# Redesigning a minibinder for a Sneathiella antitoxin protein

The target is an antitoxin Xre/MbcA/ParS toxin-binding domain-containing protein from Sneathiella.

Target sequence: MSAQAFMNIENPYRSLGLRSKNPSPIDVVKAVESGFTLRNIKAIARYCLLEDNPKSIESFISRSTVDRLKRTPTKRVSKEISENLYAVWKVAVETRKIYGDDVEKSKRFLNKPHPMLDGKSPLQLAISSNAGADMVVDLLKRTQAGLSV

Starting binder sequence: MKTWDQLSPEEQRALEEMKERWLGQVERLKARVGAERLRKWLTGEEDLTDELAEDDREVRRAQ

The two are predicted to dock like this:
């Protein structure tokens, strides 16, 4: 399966379980506050390019939580876990704006340590805190604006 | 994972300083090498060792 089949730059909200290309802010908030199912989490992980590093997923949900979700597929994780996944998802959206459908470049960016980030990668910052993820989103938006000229 | 409001003032300040360092460096490197080389540097596909050394000297002189 090519990476293109899993990257929908035209509607990233599909990975959150939303059908609209321009969902209202309220619809996004409701999706996150309801919590994600295991199916949603897998779609988000694929979109965020986290599948190659299972320790990245373990940053969000424990093995015991995964096992519970497997036994009860309609069960949803907490709002807090869903907010953490949503924060990293926002970083993935902005990364893909810079590199388009070049999945390998997006992965390299997310995982490259930078001295200006105290030796952390953008992904490491995004996983460390929601504030770190929001900072990376702002950095990427400003970087993308500068690169578009 | 902590939101902005859940961070201590020291943690908030550290993130703001990191953001300003990154944006400043990216802007200066873009001016020096152009957007395409900068984009490749952000992924590790471009080596900007000499340019980074010059940037560090310029930042140190400004301090």
């Amino acid at each position: 399966m090519s990476a293109q089949a899993f990257m929908n730059i035209e509607n990233p909200y599909r990975s959150l379980g939303l059908r609209s290309k321009n969902p209202s802010p309220i619809d996004v908030v409701k999706a996150v506050e309801s919590g994600f199912t295991l199916r949603n989490i897998k779609a988000i992980a694929r979109y965020c390019l986290l599948e190659d590093n299972p320790k990245s997923i373990e940053s969000f949900i424990s093995r015991s939580t995964v096992d519970r979700l497997k036994r009860t597929p309609t069960k949803r994780v907490s709002k807090e876990i869903s907010e953490n996944l949503y924060a990293v998802w926002k970083v993935a959206v902005e990364t893909r704006k810079i590199y388009g459908d070049d999945v390998e470049k997006s992965k390299r960016f997310l995982n490259k340590p930078h001295p200006m980030l105290d030796g952390k990668s953008p992904l490491q910052l995004a996983i460390s805190s929601n504030a770190g993820a929001d900072m990376v989103v702002d950095l990427l938006k400003r970087t993308q604006a500068g690169l578009s000229v | 994972m902590k939101t902005w409001d859940q961070l201590s003032p020291e943690e908030q300040r550290a993130l703001e300083e990191m953001k300003e360092r990154w944006l400043g460096q990216v802007e200066r490197l873009k001016a020096r090498v152009g957007a395409e080389r900068l984009r490749k540097w952000l992924t590790g596909e471009e080596d900007l060792t000499d340019e980074l050394a010059e940037d560090d000297r310029e930042v140190r002189r400004a301090q």

All structures and binding outcomes here come from computed models of the complex, with nothing measured experimentally.

## Lys2Ser, Lys30Tyr, Leu38Phe and Arg39Gln

Q: The binder's Lys2 makes backbone hydrogen bonds with target Asn130 and Ala131, while Lys30, Leu38 and Arg39 meet target Gly146, Leu147 and Tyr99, respectively. Is this mutant predicted to bind worse than the starting design?

A: Yes, far worse. Ser2 loses the backbone pairing and Gln39 only grazes Tyr99. Tyr30 gives up a hydrogen bond to Gly146 and joins Phe38 against Leu147. The lost hydrogen bonds may matter, but no single replacement can be blamed.

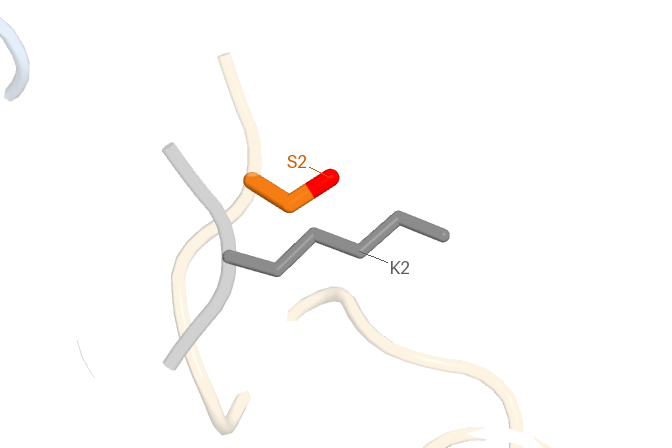
Lys2Ser, with the old side chain gray and the new one orange; target residues, blue in close-ups, are too distant to appear here. The close-ups each come from a single predicted structure, whose polar contacts are dashed; the text follows the consensus of the predictions, so the two can differ.

## Met18Glu and Trp41Thr

Q: Binder Met18 lies against target Leu117, Asp118, Leu125 and Met135, and Trp41 brushes target Lys112 and His114. Is predicted binding preserved in this mutant?

A: No, it is greatly reduced, and no reliable complex emerges. Glu18 probably suffers from bringing a negative charge into a greasy patch beside Asp118, though Thr41 may contribute.

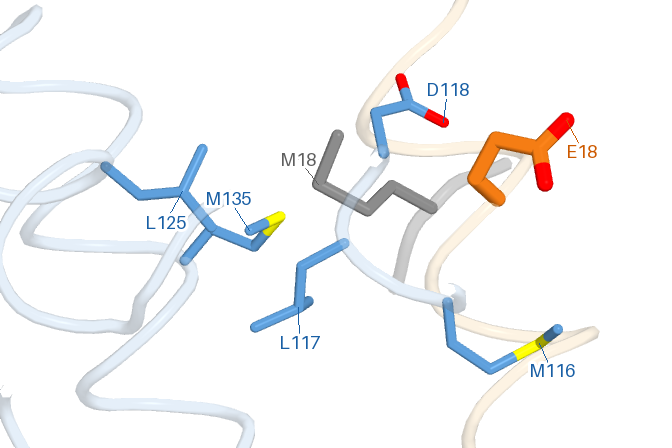
Met18Glu, overlaid on the earlier pose, with target Leu117, Asp118, Leu125 and Met135.

## Thr3Ile and Arg21Val

Q: Binder Thr3 skims target Asn130 and Ala131. Arg21 forms a salt bridge with target Asp118 and a hydrogen bond to the backbone of target Met116. True or false: these replacements would cost some predicted binding.

A: True, much is lost, and the binder's placement becomes uncertain. Valine can make neither of arginine's polar interactions, a plausible cause, although Ile3 is not tested separately.

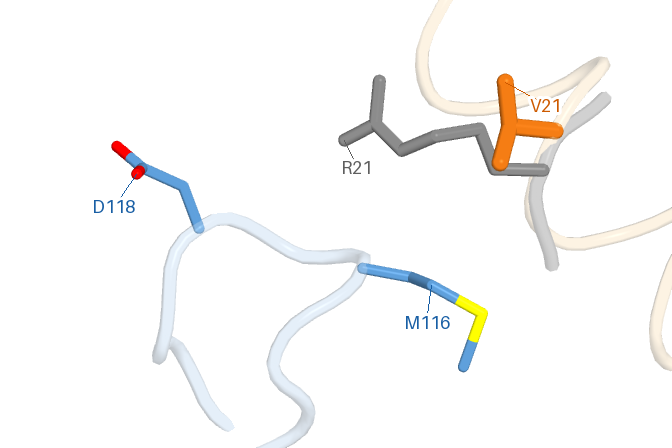
Arg21Val beside target Met116 and Asp118.

## Glu10Ala

Q: Glu10, in the binder's first helix, has no lasting contact with the target. Is this mutant predicted to bind worse than the best design so far?

A: No, it is about equivalent, so the starting design stays. Ala10 also makes no steady contact, which likely explains the tolerance. Elsewhere, binder Arg39 gains a hydrogen bond to the backbone of target Leu147.

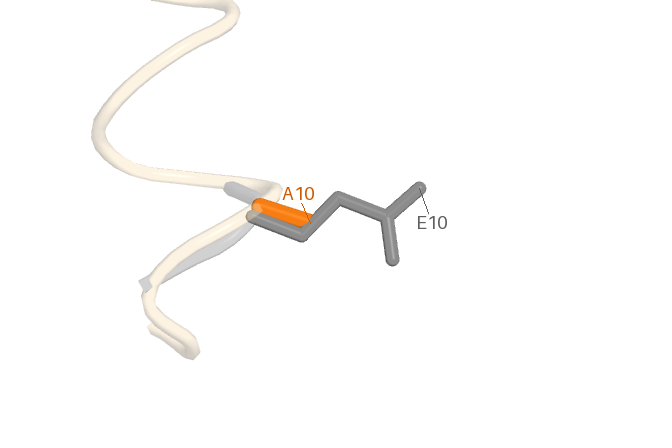
Glu10Ala, with no target residue near enough to draw.

## Trp41Tyr

Q: Trp41, in the binder's second helix, only just reaches target Lys112 and His114. Is predicted binding preserved with tyrosine here?

A: Preserved and improved, making this the best design so far. Tyr41 rests against target Met116, suggesting that the smaller ring fits this loop better. The hydrogen bond from binder Arg39 to target Leu147 appears again, but it brought no clear benefit with Glu10Ala.

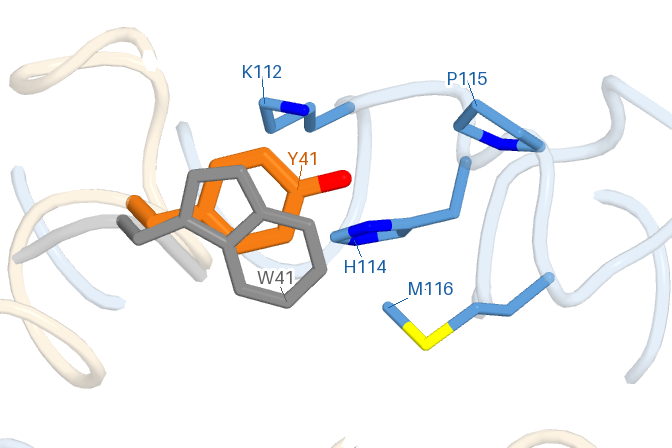
Trp41Tyr with target Lys112, His114, Pro115 and Met116.

## Met1Lys, Lys2Trp, Gln25His and Ala35Ser

Q: Binder Met1 touches target Phe60, Asn84, Ile127 and Ser129, next to Lys2's backbone pairing. Gln25 meets target Met116, and Ala35 meets target Leu147. True or false: this mutant would lose some predicted binding.

A: False; binding is retained in the model, though the replacements are not kept. Lys1 loses Phe60 but hydrogen-bonds to target Glu80 and Ile127. His25 stays on Met116, and Ser35 bonds to the Leu147 backbone. Trp2 keeps the backbone pairing, which evidently does not require lysine.

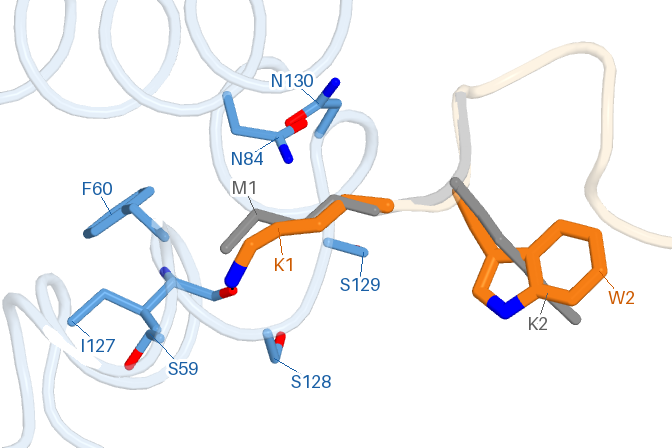
Met1Lys and Lys2Trp near target Phe60, Asn84, Ile127, Ser129 and Asn130.

## Met1Tyr, Leu42Met, Thr43Tyr and Gly44Glu

Q: Binder Met1 sits by target Phe60, Leu42 by target Phe109 and His114, and Thr43 by target Tyr99 and Lys105. Gly44 grazes target Lys112. Is this mutant expected to bind worse than the best design so far?

A: No, it is about equivalent and is set aside. Tyr1 adds hydrogen bonds to the backbone of target Ala126 and Ser129, and Glu44 forms a salt bridge with target Arg108. Met42 moves to target Leu147 and Tyr43 to target Ile98. Losses, including binder Trp22's contact with target Met116, may offset the gains.

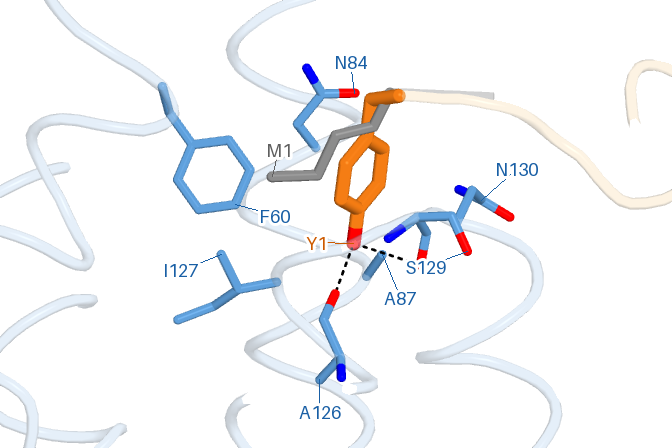
Met1Tyr among target Phe60, Asn84, Ala87, Ala126 and Ser129.

## Met18Ile and Lys19Arg

Q: Binder Met18 covers the patch around target Leu117 and Leu125, while Lys19 touches target Met135 and pairs with target Asp138. Is predicted binding preserved?

A: Yes, essentially preserved, and the best design so far is unchanged. Ile18 keeps all of methionine's partners, while Arg19 holds the salt bridge and reaches target Leu139. Conserving a hydrophobic side chain and a positive charge seems sufficient here.

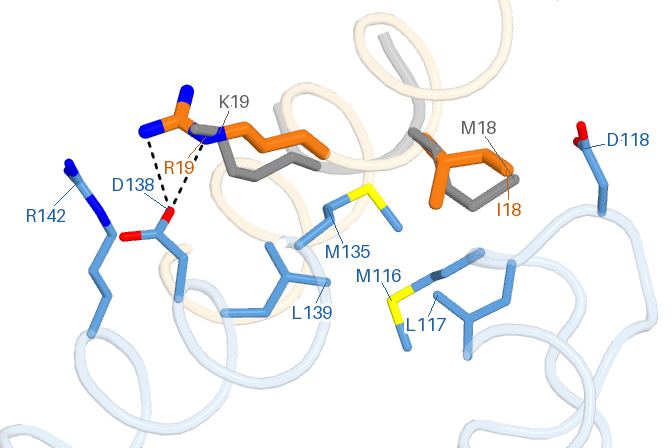
Met18Ile and Lys19Arg with target Leu117, Met135, Asp138 and Leu139.

## Arg39Glu and Leu52Val

Q: Binder Arg39 contacts and hydrogen-bonds with target Tyr99 and Leu147. Leu52, in the binder's third helix, has no steady target partner. True or false: these replacements would weaken predicted binding.

A: False; the mutant gains predicted binding, and both are carried forward. Glu39 keeps only its packing against Tyr99, and Val52 has no steady contact. Binder Tyr41 now leans on target Lys112, and the backbone of binder Thr43 bonds to target Arg108. Glutamate may better suit this positively charged stretch of the target, but the contacts do not settle which replacement helps.

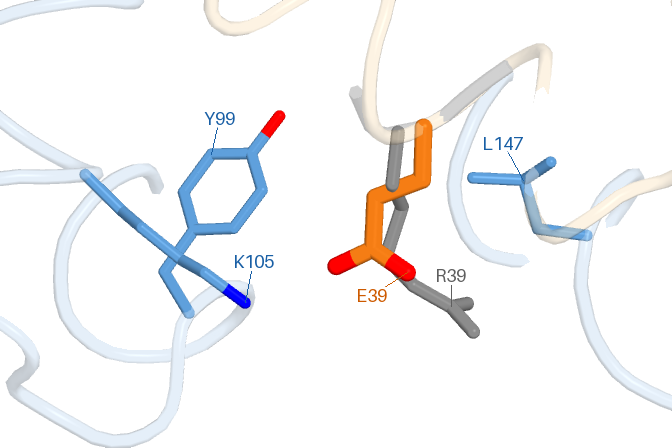
Arg39Glu with target Tyr99, Lys105 and Leu147.

## Gln25His, Ala35Phe, Leu38Phe and Leu42Lys

Q: Binder Gln25 touches target Met116. In the second helix, Ala35 skims target Leu147, Leu38 rests against it, and Leu42 meets target Phe109. Is this mutant predicted to bind worse than the best design so far?

A: Yes, far worse, and the binder shifts position. His25 stays on Met116, but neither phenylalanine packs well, and Lys42 lies by target Gln144 and Ala145. Binder Trp22 loses target His114 and Met116. Added bulk and charge on the helix's hydrophobic face probably unseat it.

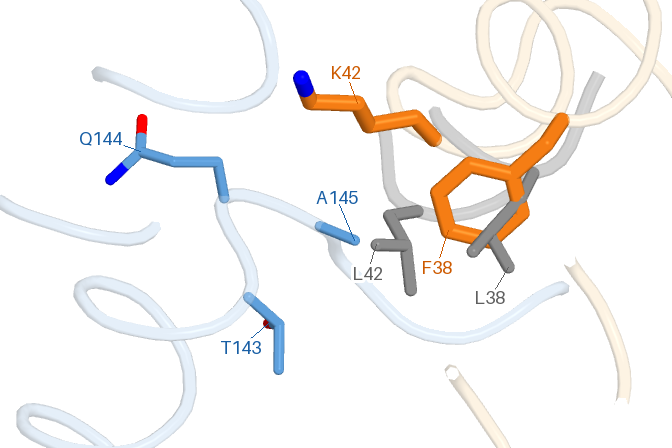
Leu42Lys and Leu38Phe near target Thr143, Gln144 and Ala145, with the old binder overlaid on the mutant's pose.

## Glu10Ala and Glu54Gln

Q: Neither Glu10 nor Glu54, in the binder's first and third helices, steadily touches the target. Is predicted binding preserved without their charges?

A: Yes, essentially preserved, and the pair is not adopted. Ala10 and Gln54 also stay off the interface, presumably why so little changes.

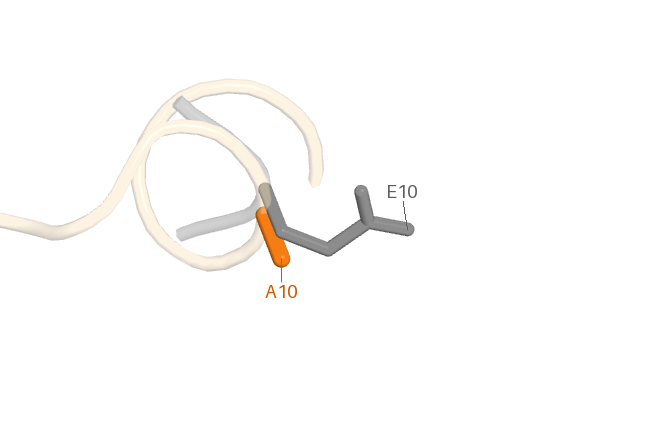
Glu10Ala, with no target residue within drawing distance.

## Trp22Arg

Q: Binder Trp22 nestles among target Phe109, His114, Met116, Leu117 and Leu139 and hydrogen-bonds to target Thr143. True or false: arginine here would cost some predicted binding.

A: True, the loss is large, and the model finds no dependable binding position. This time a single replacement is responsible. A flexible, charged side chain is likely a poor substitute for a broad ring in this mostly hydrophobic pocket.

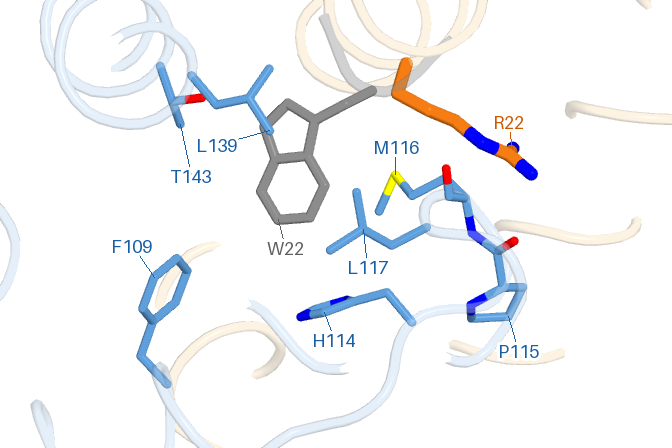
Trp22Arg, overlaid on the earlier pose, with target Phe109, His114, Leu117, Leu139 and Thr143.

## Lys2Leu, Met18Trp, Lys19Phe and Glu39Val

Q: Binder Lys2 pairs with the target backbone, Met18 covers the patch at target Leu117, Lys19 bridges to target Asp138, and Glu39 touches target Tyr99. Is this mutant expected to bind worse than the best design so far?

A: Yes, far worse, with no trustworthy structure to inspect. Trp18 may be too large for a site that accepts methionine and isoleucine, and Phe19 cannot form the salt bridge. The other two replacements could also contribute.

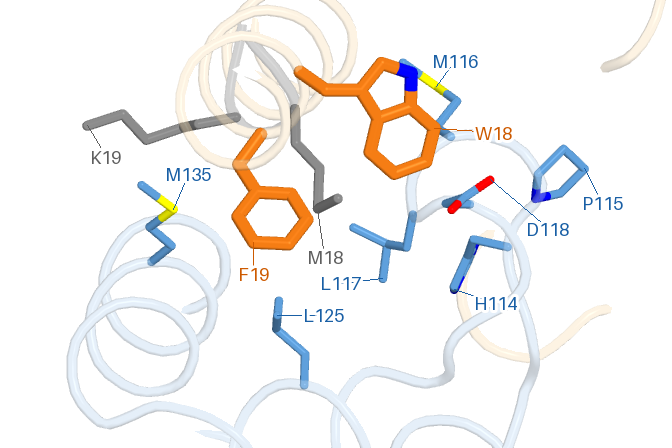
Met18Trp and Lys19Phe with target Leu117, Asp118, Leu125 and Met135.

## Met18Arg, Lys19Met, Trp22Tyr and Leu42Ala

Q: Binder Met18 and Trp22 both contact target Leu117, Lys19 pairs with target Asp138, and Leu42 leans on target Phe109. Is predicted binding preserved?

A: No, it falls sharply, and the binder cannot be placed with confidence. Charge at 18, a missing salt bridge at 19 and smaller side chains at 22 and 42 are all possible causes. Whether Tyr22 alone would be tolerated remains unknown.

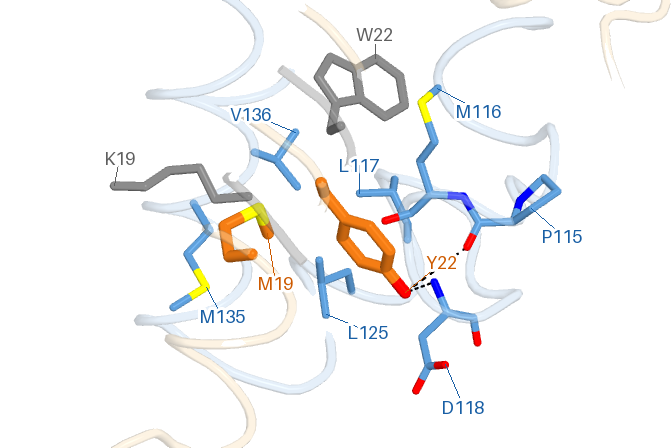
Trp22Tyr and Lys19Met with target Met116, Leu117, Leu125 and Met135.

## Met1Gly, Leu15Arg, Thr43Gln and Gly44Asp

Q: Binder Met1 lies by target Phe60 and Ile127, and Leu15 by target Ala131 and Met135. Thr43 meets target Tyr99 and Arg108, while Gly44 brushes target Lys112. True or false: this mutant would give up some predicted binding.

A: True, a great deal. Gly1 makes backbone hydrogen bonds but loses methionine's packing. Arg15 bonds to target Ser129, while both it and binder Trp4 lack the earlier packing against Ala131. Gln43 keeps threonine's partners, and Asp44 adds a salt bridge to Lys112. The new polar contacts apparently cannot repay the lost hydrophobic ones.

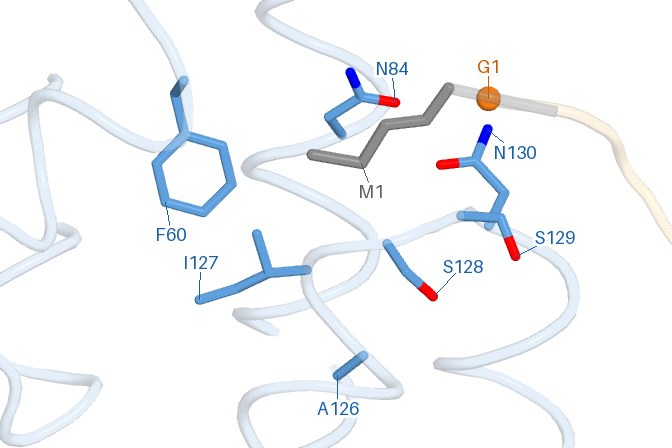
Met1Gly near target Phe60, Asn84, Ile127 and Asn130.

## Lys19Arg, Glu20Arg, Thr43Val and Glu54Gln

Q: Binder Lys19 lies along target Met135 and Leu139 and pairs with target Asp138. Thr43 meets target Tyr99 and Arg108, while Glu20 and Glu54 have no steady target partners. Is this mutant predicted to bind worse than the best design so far?

A: No, it is better, and all four replacements are kept. Arg19 retains the salt bridge and adds packing against target Arg142 despite their like charges. Val43 preserves threonine's contacts, and Arg20 and Gln54 stay off the interface. Binder Glu39 trades Tyr99 for target Leu147, Tyr41 gains target His114, and Val52 reaches target Pro115.

Closer packing may explain the gain, but no replacement can take sole credit. Lys19Arg and Glu54Gln each appeared earlier in mutants with little predicted effect.

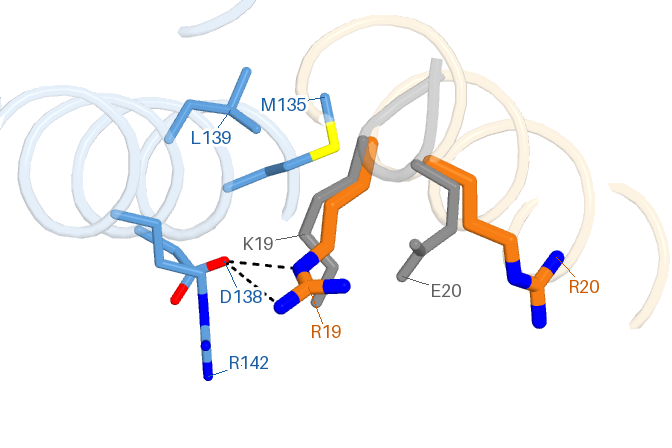
Lys19Arg and Glu20Arg with target Met135, Asp138, Leu139 and Arg142.

## The final design

The best design overall carries Lys19Arg, Glu20Arg, Arg39Glu, Trp41Tyr, Thr43Val, Leu52Val and Glu54Gln. It is predicted to bind far better than the starting design, with a confidently modelled interface.

Final binder sequence: MKTWDQLSPEEQRALEEMRRRWLGQVERLKARVGAERLEKYLVGEEDLTDEVAQDDREVRRAQ

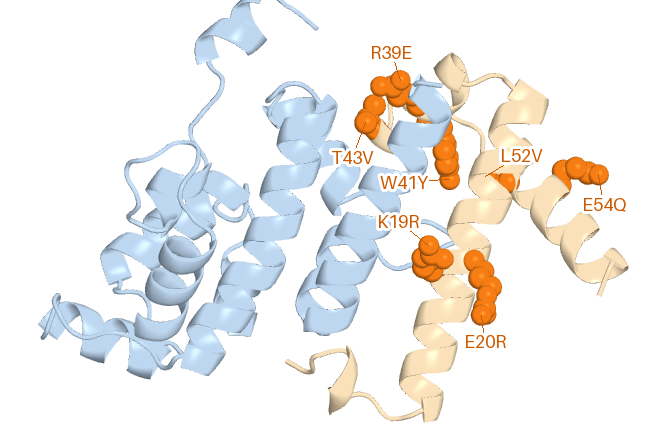
The whole final complex, with the target pale blue, the binder pale orange and side chains that differ from the start as orange spheres.

## What this target wants from a binder

The predictions favor a hydrophobic face on the binder's first helix. Trp22, in the pocket by target Phe109 and Leu139, has the clearest support. Methionine or isoleucine suits position 18, and Leu15 covers target Ala131 and Met135. Beside these, Arg21 and either lysine or arginine at 19 pair with target Asp118 and Asp138, respectively.

At the binder's N-terminus, the models accept methionine, lysine or tyrosine at position 1, with the backbone of position 2 bonded to target Asn130 and Ala131. In the second helix, they prefer tyrosine to tryptophan at 41 and accept leucine or methionine at 42. Glu39, Val43 and the other retained replacements are favored only as parts of combinations.

The predictions argue most directly against arginine at binder position 22. Combined mutants also warn against charge at 15, 18 or 42, large aromatic rings at 18, 19 or 38, glycine at 1 and valine at 21. Extra hydrogen bonds and salt bridges at the edges do not reliably improve predicted binding, so preserving the hydrophobic center comes first.